Antibody Fv mutations against a DUF4174 domain-containing protein

The target is a DUF4174 domain-containing protein from Burkholderiaceae: MNRYLVLAGIMGTMLMGMTTISKAGGSTAPSVEQYSWQKRLLIIFAGNADSAALSKQRATIEGSKGFPERDLLVIEVIGNDVQGVGDSASALRQRYGVKAGTFRVLLVGKDGGVKLDSHEPIESRELFKTIDAMPMRKQEAAGRGT

Starting Fv, numbered sequentially along each chain: VH: QVQLQESGPGLVKPSETLSLTCTVSGFSIGMHFWHWVRQAPGKGLEWLGVILRDGTTAYNTPFTSRLTISVDTSKNQFSLKLSSVTAADTAVYYCARLSFSGVTHWGQGTLVTVSS VL: EIVLTQSPDFQSVTPKEKVTITCRASQSVYSNLHWYQQKPDQSPKLLIKHTSELVSGIPSRFSGSGSGTDFTLTINSLEAEDAATYYCQQIHSLPITFGQGTKLEIK

A model of the two together, with the target as the first chain:
């Protein structure tokens, strides 16, 4: 049986508020591996919770609509804390080549490829423009019309 | 515990349709994504396409007009149909479960020969 | 489409030697590069995922390195059972592609 727990697909303003449930390296949440070919991932890395870039990125996400429609899951890696998946912070940083202590945001496609990679917050317009240009996204949208 | 097994005719005549089925055990097919890969004798591996849980497909460019991948959830099977085959389509065909980390499960492979 | 070019196509090597196989991508695939071993009449077997992560059960003489466009598979002390064809694979962009393969023979 697949023991895959999906946290709410869009992390609201309370991403840090999930401290009562372990998310790093032993949580019941699925790993990024288990979202292969199912979700697009917006992975936000920050050195600590006080990062101005993190706050700006969160505000952009909160002000946006269309994440569920695009199967977009938000993952936050802040210091050693992970929200949204069960992988450890160190494993995710190693996988994506991200230095500890730095801000970085990645858009990962359903195929696992890094489609956007930025040291600055990504605006919703650029994010959706990138996703909506993907062949699989175009097929998804067309299927809804039939 | 996940097992994939290809089945179908091993010989197909030129210009006809190659049809294979992959039976999945140990997993519900409707919850995942499924790939076909082939390998011509003595040659390398070639990805053909994928079908996702919601029926979304992606096909390798040379096959977009000839290839159909479909799922039958009631039988826990997914299928490949490749139309208008030629001798160049002779290959071992693998069904596969492929994730961010590469192919996690391969079928045993089935040789399909295209010959008159 | 991302083309993966392996080098060499073929190599005859002596047991205990260090073997290096390269894979060059036509554009960056970040770390989304995997290595497979295939013996005659068998399905391929995943050796290394994400450039350098050794798959559980694979001998530690296998290692991978690289990033972006240039990747290397290393076999530090070749064993006779390592005679096989080796493939790199990218899963960064559709279509998924494989390198053309590198055949290693022992002698």
């Amino acid at each position: 049986m697949n023991r895959y727990l999906v946290l709410a697909g869009i992390m609201g303003t309370m991403l840090m508020g999930m401290t009562t449930i372990s998310k790093a390296g032993g949580s019941t949440a699925p790993s990024v591996e288990q979202y292969s070919w199912q979700k697009r991932l917006l992975i936000i890395f920050a050195g600590n919770a006080d990062s101005a870039a993190l706050s700006k990125q969160r505000a952009t996400i909160e002000g946006s609509k269309g994440f569920p429609e695009r199967d977009l899951l938000v993952i936050e890696v802040i210091g050693n804390d992970v929200q949204g998946v069960g992988d450890s912070a160190s494993a995710l940083r190693q996988r994506y080549g991200v230095k500890a202590g730095t801000f970085r945001v990645l858009l990962v496609g359903k195929d696992g490829g890094v489609k956007l990679d930025s040291h600055e917050p990504i605006e919703s317009r650029e994010l959706f423009k990138t996703i909506d240009a993907m062949p699989m996204r175009k097929q998804e949208a067309a299927g809804r019309g039939t | 515990q996940v097992q994939l097994q290809e089945s179908g005719p091993g010989l197909v005549k030129p210009s006809e349709t190659l049809s294979l089925t992959c039976t999945v055990s140990g997993f519900s097919i409707g919850m995942h994504f499924w790939h076909w890969v082939r390998q011509a004798p003595g040659k390398g591996l070639e990805w053909l396409g994928v079908i996702l849980r919601d029926g979304t497909t992606a096909y390798n460019t040379p096959f977009t007009s000839r290839l159909t991948i479909s799922v039958d959830t009631s039988k826990n099977q997914f299928s490949l149909k490749l139309s208008s085959v030629t001798a160049a389509d002779t290959a071992v065909y693998y069904c596969a479960r492929l994730s961010f980390s590469g192919v996690t499960h391969w079928g045993q492979g089935t040789l399909v020969t295209v010959s008159s | 489409e991302i083309v993966l070019t392996q080098s060499p196509d073929f190599q005859s090597v002596t047991p205990k030697e260090k073997v290096t196989i390269t894979c060059r991508a036509s554009q960056s695939v970040y770390s989304n590069l995997h290595w497979y071993q295939q013996k005659p009449d068998q399905s391929p077997k995943l050796l290394i995922k994400h450039t350098s992560e050794l798959v559980s059960g694979i001998p530690s003489r296998f290692s991978g390195s690289g990033s972006g466009t240039d990747f290397t598979l290393t076999i530090n002390s070749l064993e006779a059972e390592d005679a096989a064809t080796y493939y790199c694979q990218q899963i960064h962009s559709l279509p998924i592609t494989f390198g053309q393969g590198t055949k290693l023979e022992i002698k």

All structures and binding effects described here come from computation, and none has been measured.

1. What does VH H35->T do in CDR-H1? Prediction: It comes out far behind the starting design, which stays as the reference, the best design so far. VH H35 rests against target W37, whereas the threonine variant cannot be placed reliably on the target. Threonine may be too short to support the tryptophan ring.

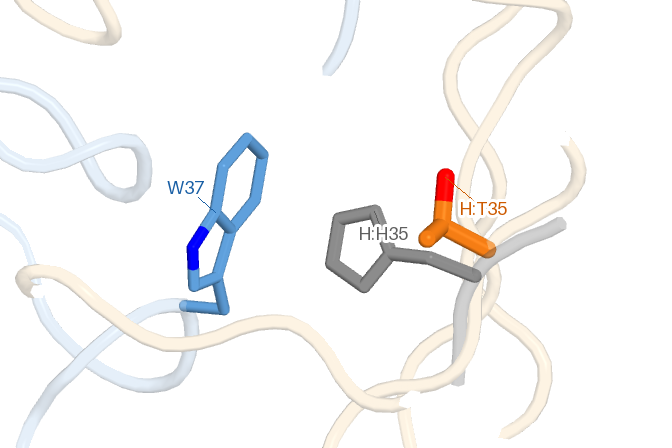
VH H35->T beside target W37, with the old side chain gray, the new one orange and the target blue. Throughout, dashed lines are the polar contacts of just the one model drawn; some don't hold up in repeat predictions, and the text doesn't count them.

2. How does VL I91->L fare in CDR-L3? Prediction: It is expected to stabilize the complex and joins the reference. Isoleucine only grazes target W37, D111, G112 and G113, and leucine grazes the same residues except W37. Moving the side-chain branch away from the backbone may ease the fit, but such faint contacts do not explain the gain.

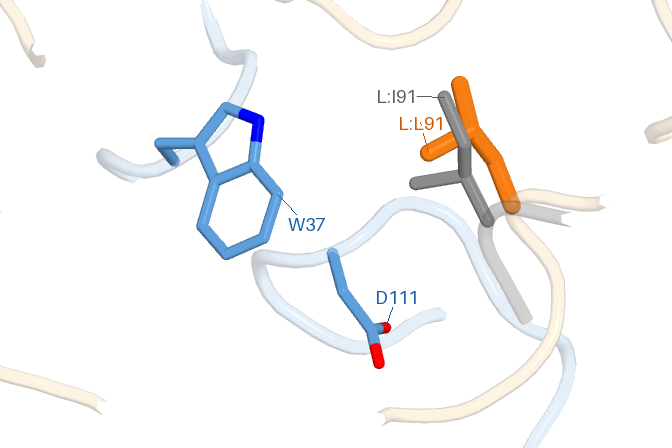
VL I91->L near target W37 and D111.

3. What follows from VH T56->P in CDR-H2? Prediction: The predicted effect is negative, so threonine stays. It lies against target M136 and Q139, while proline meets target E140 instead. Giving up that packing could account for the setback, as could the constraint proline places on the loop.

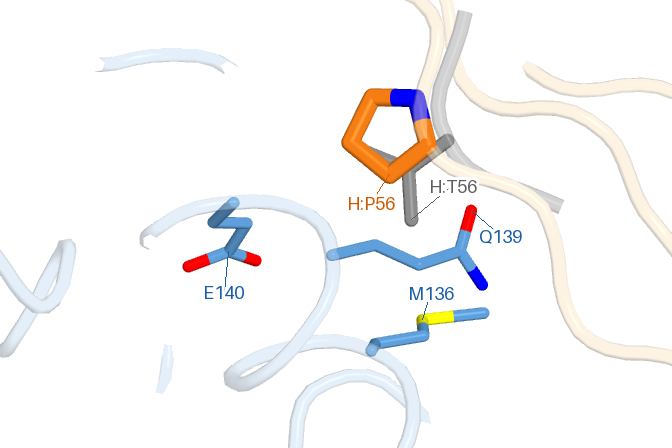
VH T56->P with target M136, Q139 and E140.

4. What happens with VL L94->F in CDR-L3? Prediction: It is predicted to be severely damaging and is dropped. Leucine sits against target W37 and D111, and with phenylalanine no dependable model of the complex emerges. The rigid ring may not suit the space that leucine occupies.

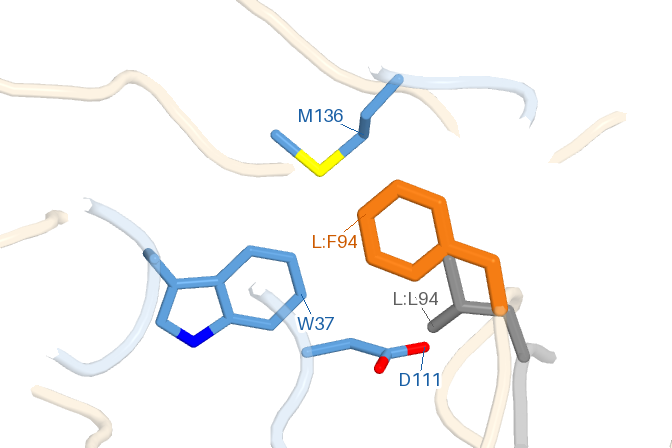
VL L94->F among target W37, D111 and M136.

5. How does VH T57->N in CDR-H2 compare with the reference? Prediction: It comes out behind and is not kept. Asparagine preserves the backbone hydrogen bond to target Q139 and adds a side-chain bond to it. Elsewhere, however, VH L98 loses its backbone hydrogen bond to target W37, which may matter more than the added bond.

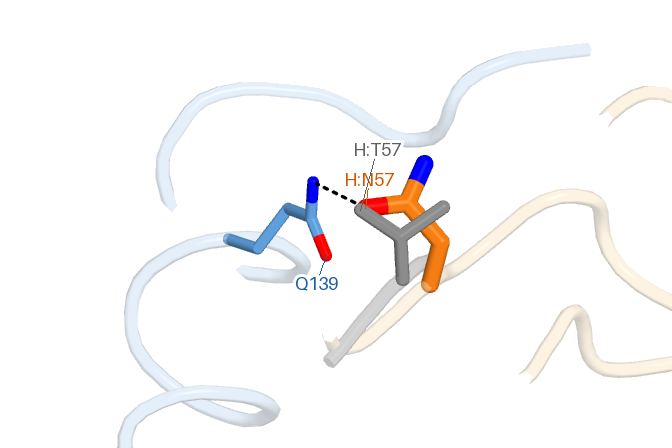
VH T57->N next to target Q139.

6. What is the effect of VL H92->Y in CDR-L3? Prediction: It is predicted to destabilize the complex greatly, and the reference stands. Histidine lies along target G113 and V114 and makes a backbone hydrogen bond to target K115. The tyrosine variant's placement is uncertain, so crowding by the larger ring is only a possible cause.

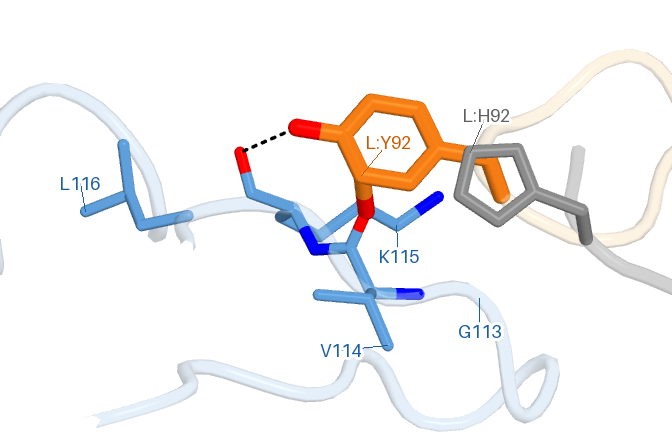
VL H92->Y alongside target G113, V114, K115 and L116.

7. What does VH S99->V bring to CDR-H3? Prediction: The predicted effect is positive, and valine is carried forward. Serine's hydrogen bond to target E33 gives way to packing against target S36. VH F33 also gains contact with target Q38, while VH A58 parts from target M136. Compact nonpolar packing seems worth more here than the hydroxyl, perhaps because VH S101 also bonds to target E33.

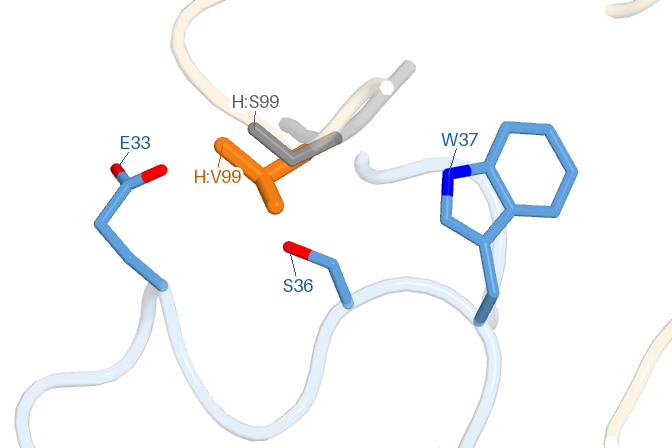
VH S99->V with target E33, S36 and W37.

8. How does the complex respond to VH F33->S in CDR-H1? Prediction: The variant comes out ahead and becomes the reference. Phenylalanine spans target S36, W37 and Q38, whereas serine touches only W37. VH D54 also ends up near the like-charged target D71. These changes do not explain the gain, although a small residue may let neighboring loops settle more comfortably.

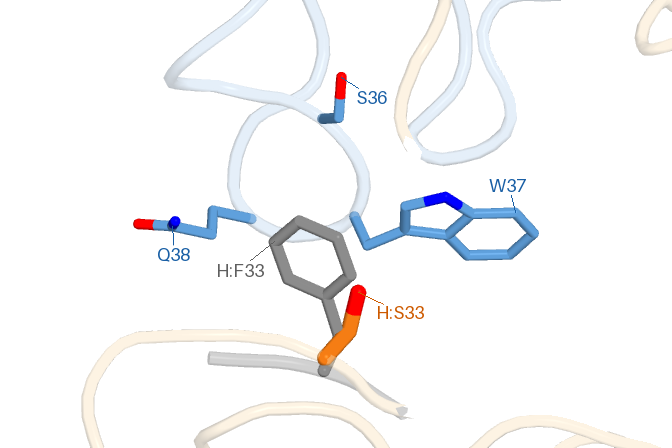
VH F33->S beside target S36, W37 and Q38.

9. What comes of VH S101->K in CDR-H3? Prediction: It is predicted to be damaging, so serine remains. Serine hydrogen-bonds to target E33 through both backbone and side chain. Lysine keeps the backbone bond and leans on the glutamate without forming a salt bridge. A well-placed hydroxyl apparently serves better than an opposite charge on a long, flexible chain.

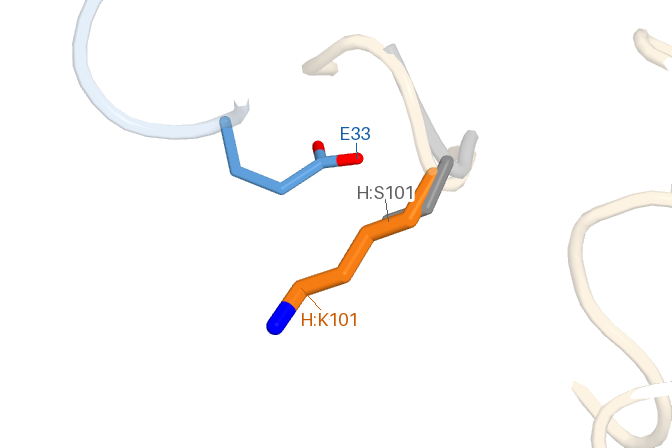
VH S101->K next to target E33.

10. What does VL L94->F do now that the reference includes VH V99 and VH S33? Prediction: It again falls far behind and is discarded. Leucine packs against target W37 and D111, but phenylalanine hardly reaches either. VH T56 also loses contact with target M136, and the separation of VH D54 from the like-charged target E140 evidently does not compensate. The same result in both backgrounds suggests a mismatch of shape.

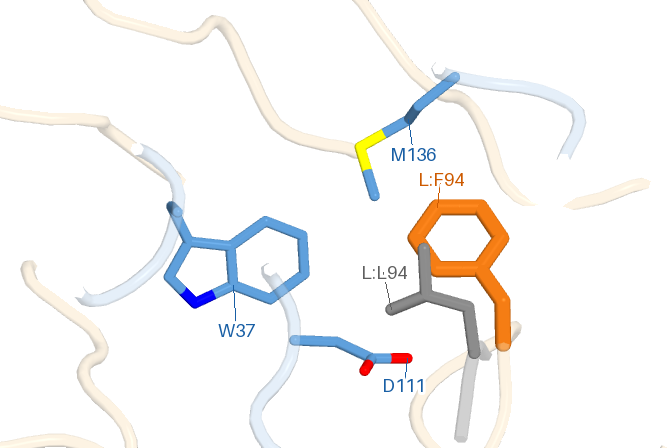
VL L94->F in the later background, with target W37, D111 and M136.

11. Where does VH S33->K leave the design? Prediction: The predicted effect is strongly negative, and serine is retained. Serine touches only target W37, while lysine contacts target S36, W37 and Q38 and hydrogen-bonds to the S36 backbone. VH D54 moves clear of target D71, but VH R53 loses its hydrogen bond to target Q38. Since phenylalanine also trails serine, bulk here may cost more than its extra contacts return.

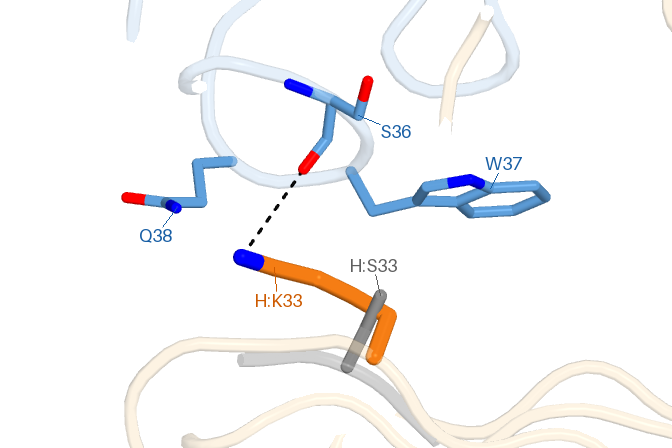
VH S33->K beside target S36, W37 and Q38.

12. How does VL I96->L perform in CDR-L3? Prediction: It is predicted to be tolerated, finishing about level with the reference, which keeps isoleucine. Both residues rest against target W37, so this contact seems indifferent to where the side chain branches.

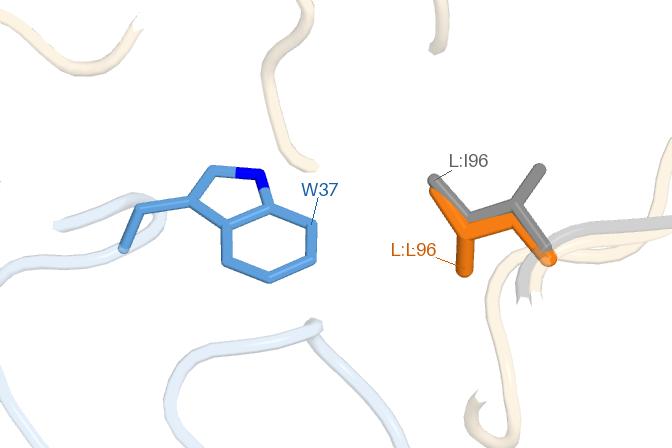
VL I96->L next to target W37.

13. What results from VH L52->M in CDR-H2? Prediction: The predicted effect is roughly neutral, and leucine stays. Methionine makes the same contacts with target W37 and M136, although VH T56 loses its own contact with M136. Either hydrophobic side chain appears able to fill this spot.

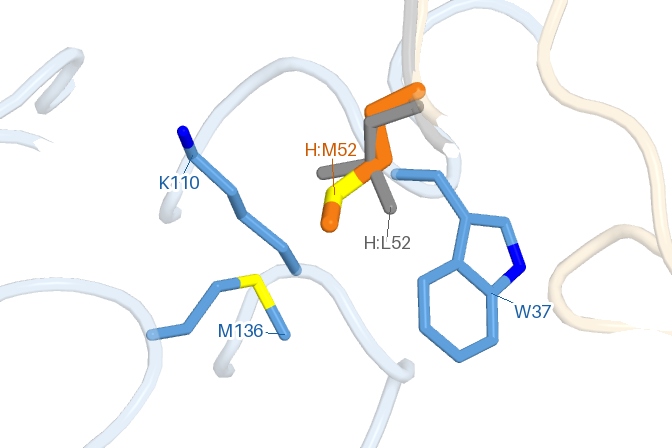
VH L52->M among target W37, K110 and M136.

14. How does VH T56->E fare in CDR-H2? Prediction: It is expected to destabilize the complex and is not adopted. Glutamate keeps threonine's contact with target Q139 but trades target M136 for E140, bringing negative charges together. That exchange plausibly outweighs new packing of VH F100 against target Y35 and the separation of VH D54 from target D71 and E140. Proline also swaps target M136 for E140, so charge may be only part of the cause.

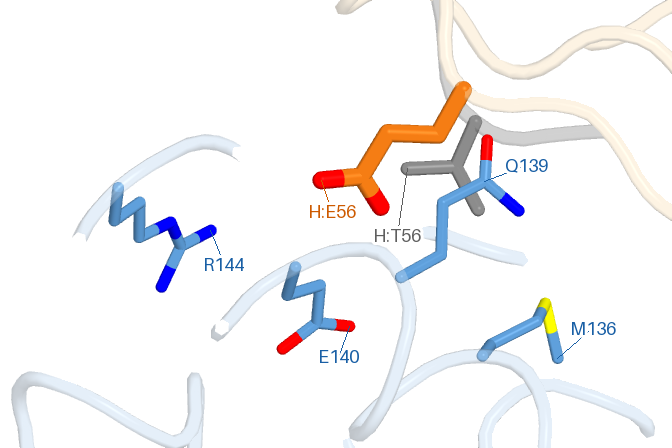
VH T56->E with target M136, Q139, E140 and R144.

The best design overall combines VH F33->S, VH S99->V and VL I91->L. It comes out far ahead of the start in the prediction, with a confidently modelled interface.

Its sequence: VH: QVQLQESGPGLVKPSETLSLTCTVSGFSIGMHSWHWVRQAPGKGLEWLGVILRDGTTAYNTPFTSRLTISVDTSKNQFSLKLSSVTAADTAVYYCARLVFSGVTHWGQGTLVTVSS VL: EIVLTQSPDFQSVTPKEKVTITCRASQSVYSNLHWYQQKPDQSPKLLIKHTSELVSGIPSRFSGSGSGTDFTLTINSLEAEDAATYYCQQLHSLPITFGQGTKLEIK

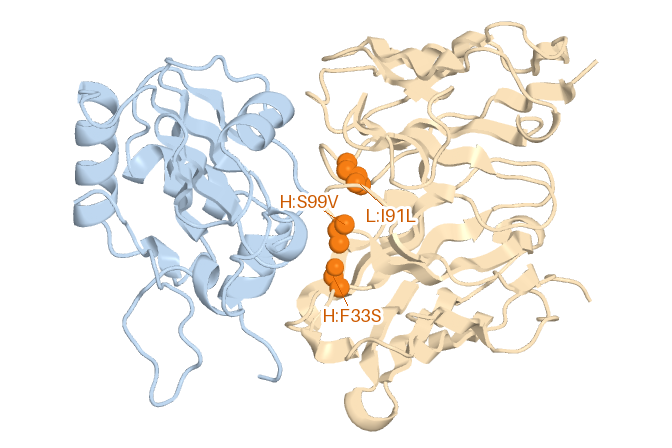
The whole final complex, with the target pale blue, the binder pale orange and side chains that differ from the start as orange spheres.

What does this target want from a binder? The predictions favor a close-fitting surround for target W37, built from VH S33, H35, V50, L52 and L98 together with VL L94 and I96. They prefer small serine at VH 33, histidine at VH 35 and leucine at VL 94 and nearby VL 91. Similar hydrophobic residues are tolerated at VH 52 and VL 96.

In CDR-H3, they favor valine at VH 99 against target S36 and serine at VH 101 bonded to target E33. Threonines at VH 56 and 57 suit the patch around target M136 and Q139, and histidine at VL 92 suits target G113 to K115. The model also shows VH F100 packing broadly, including against target V32 and L41, VH R53 bonding to target Q38, and VL E53 forming a salt bridge with target R95, though no trial tests these positions.

The predictions argue against larger aromatic rings at VL 92 and 94, bulk at VH 33, threonine at VH 35, lysine at VH 101, and proline or glutamate at VH 56. They also caution against gaining a local hydrogen bond while losing one elsewhere, as happens with VH N57 and VH K33.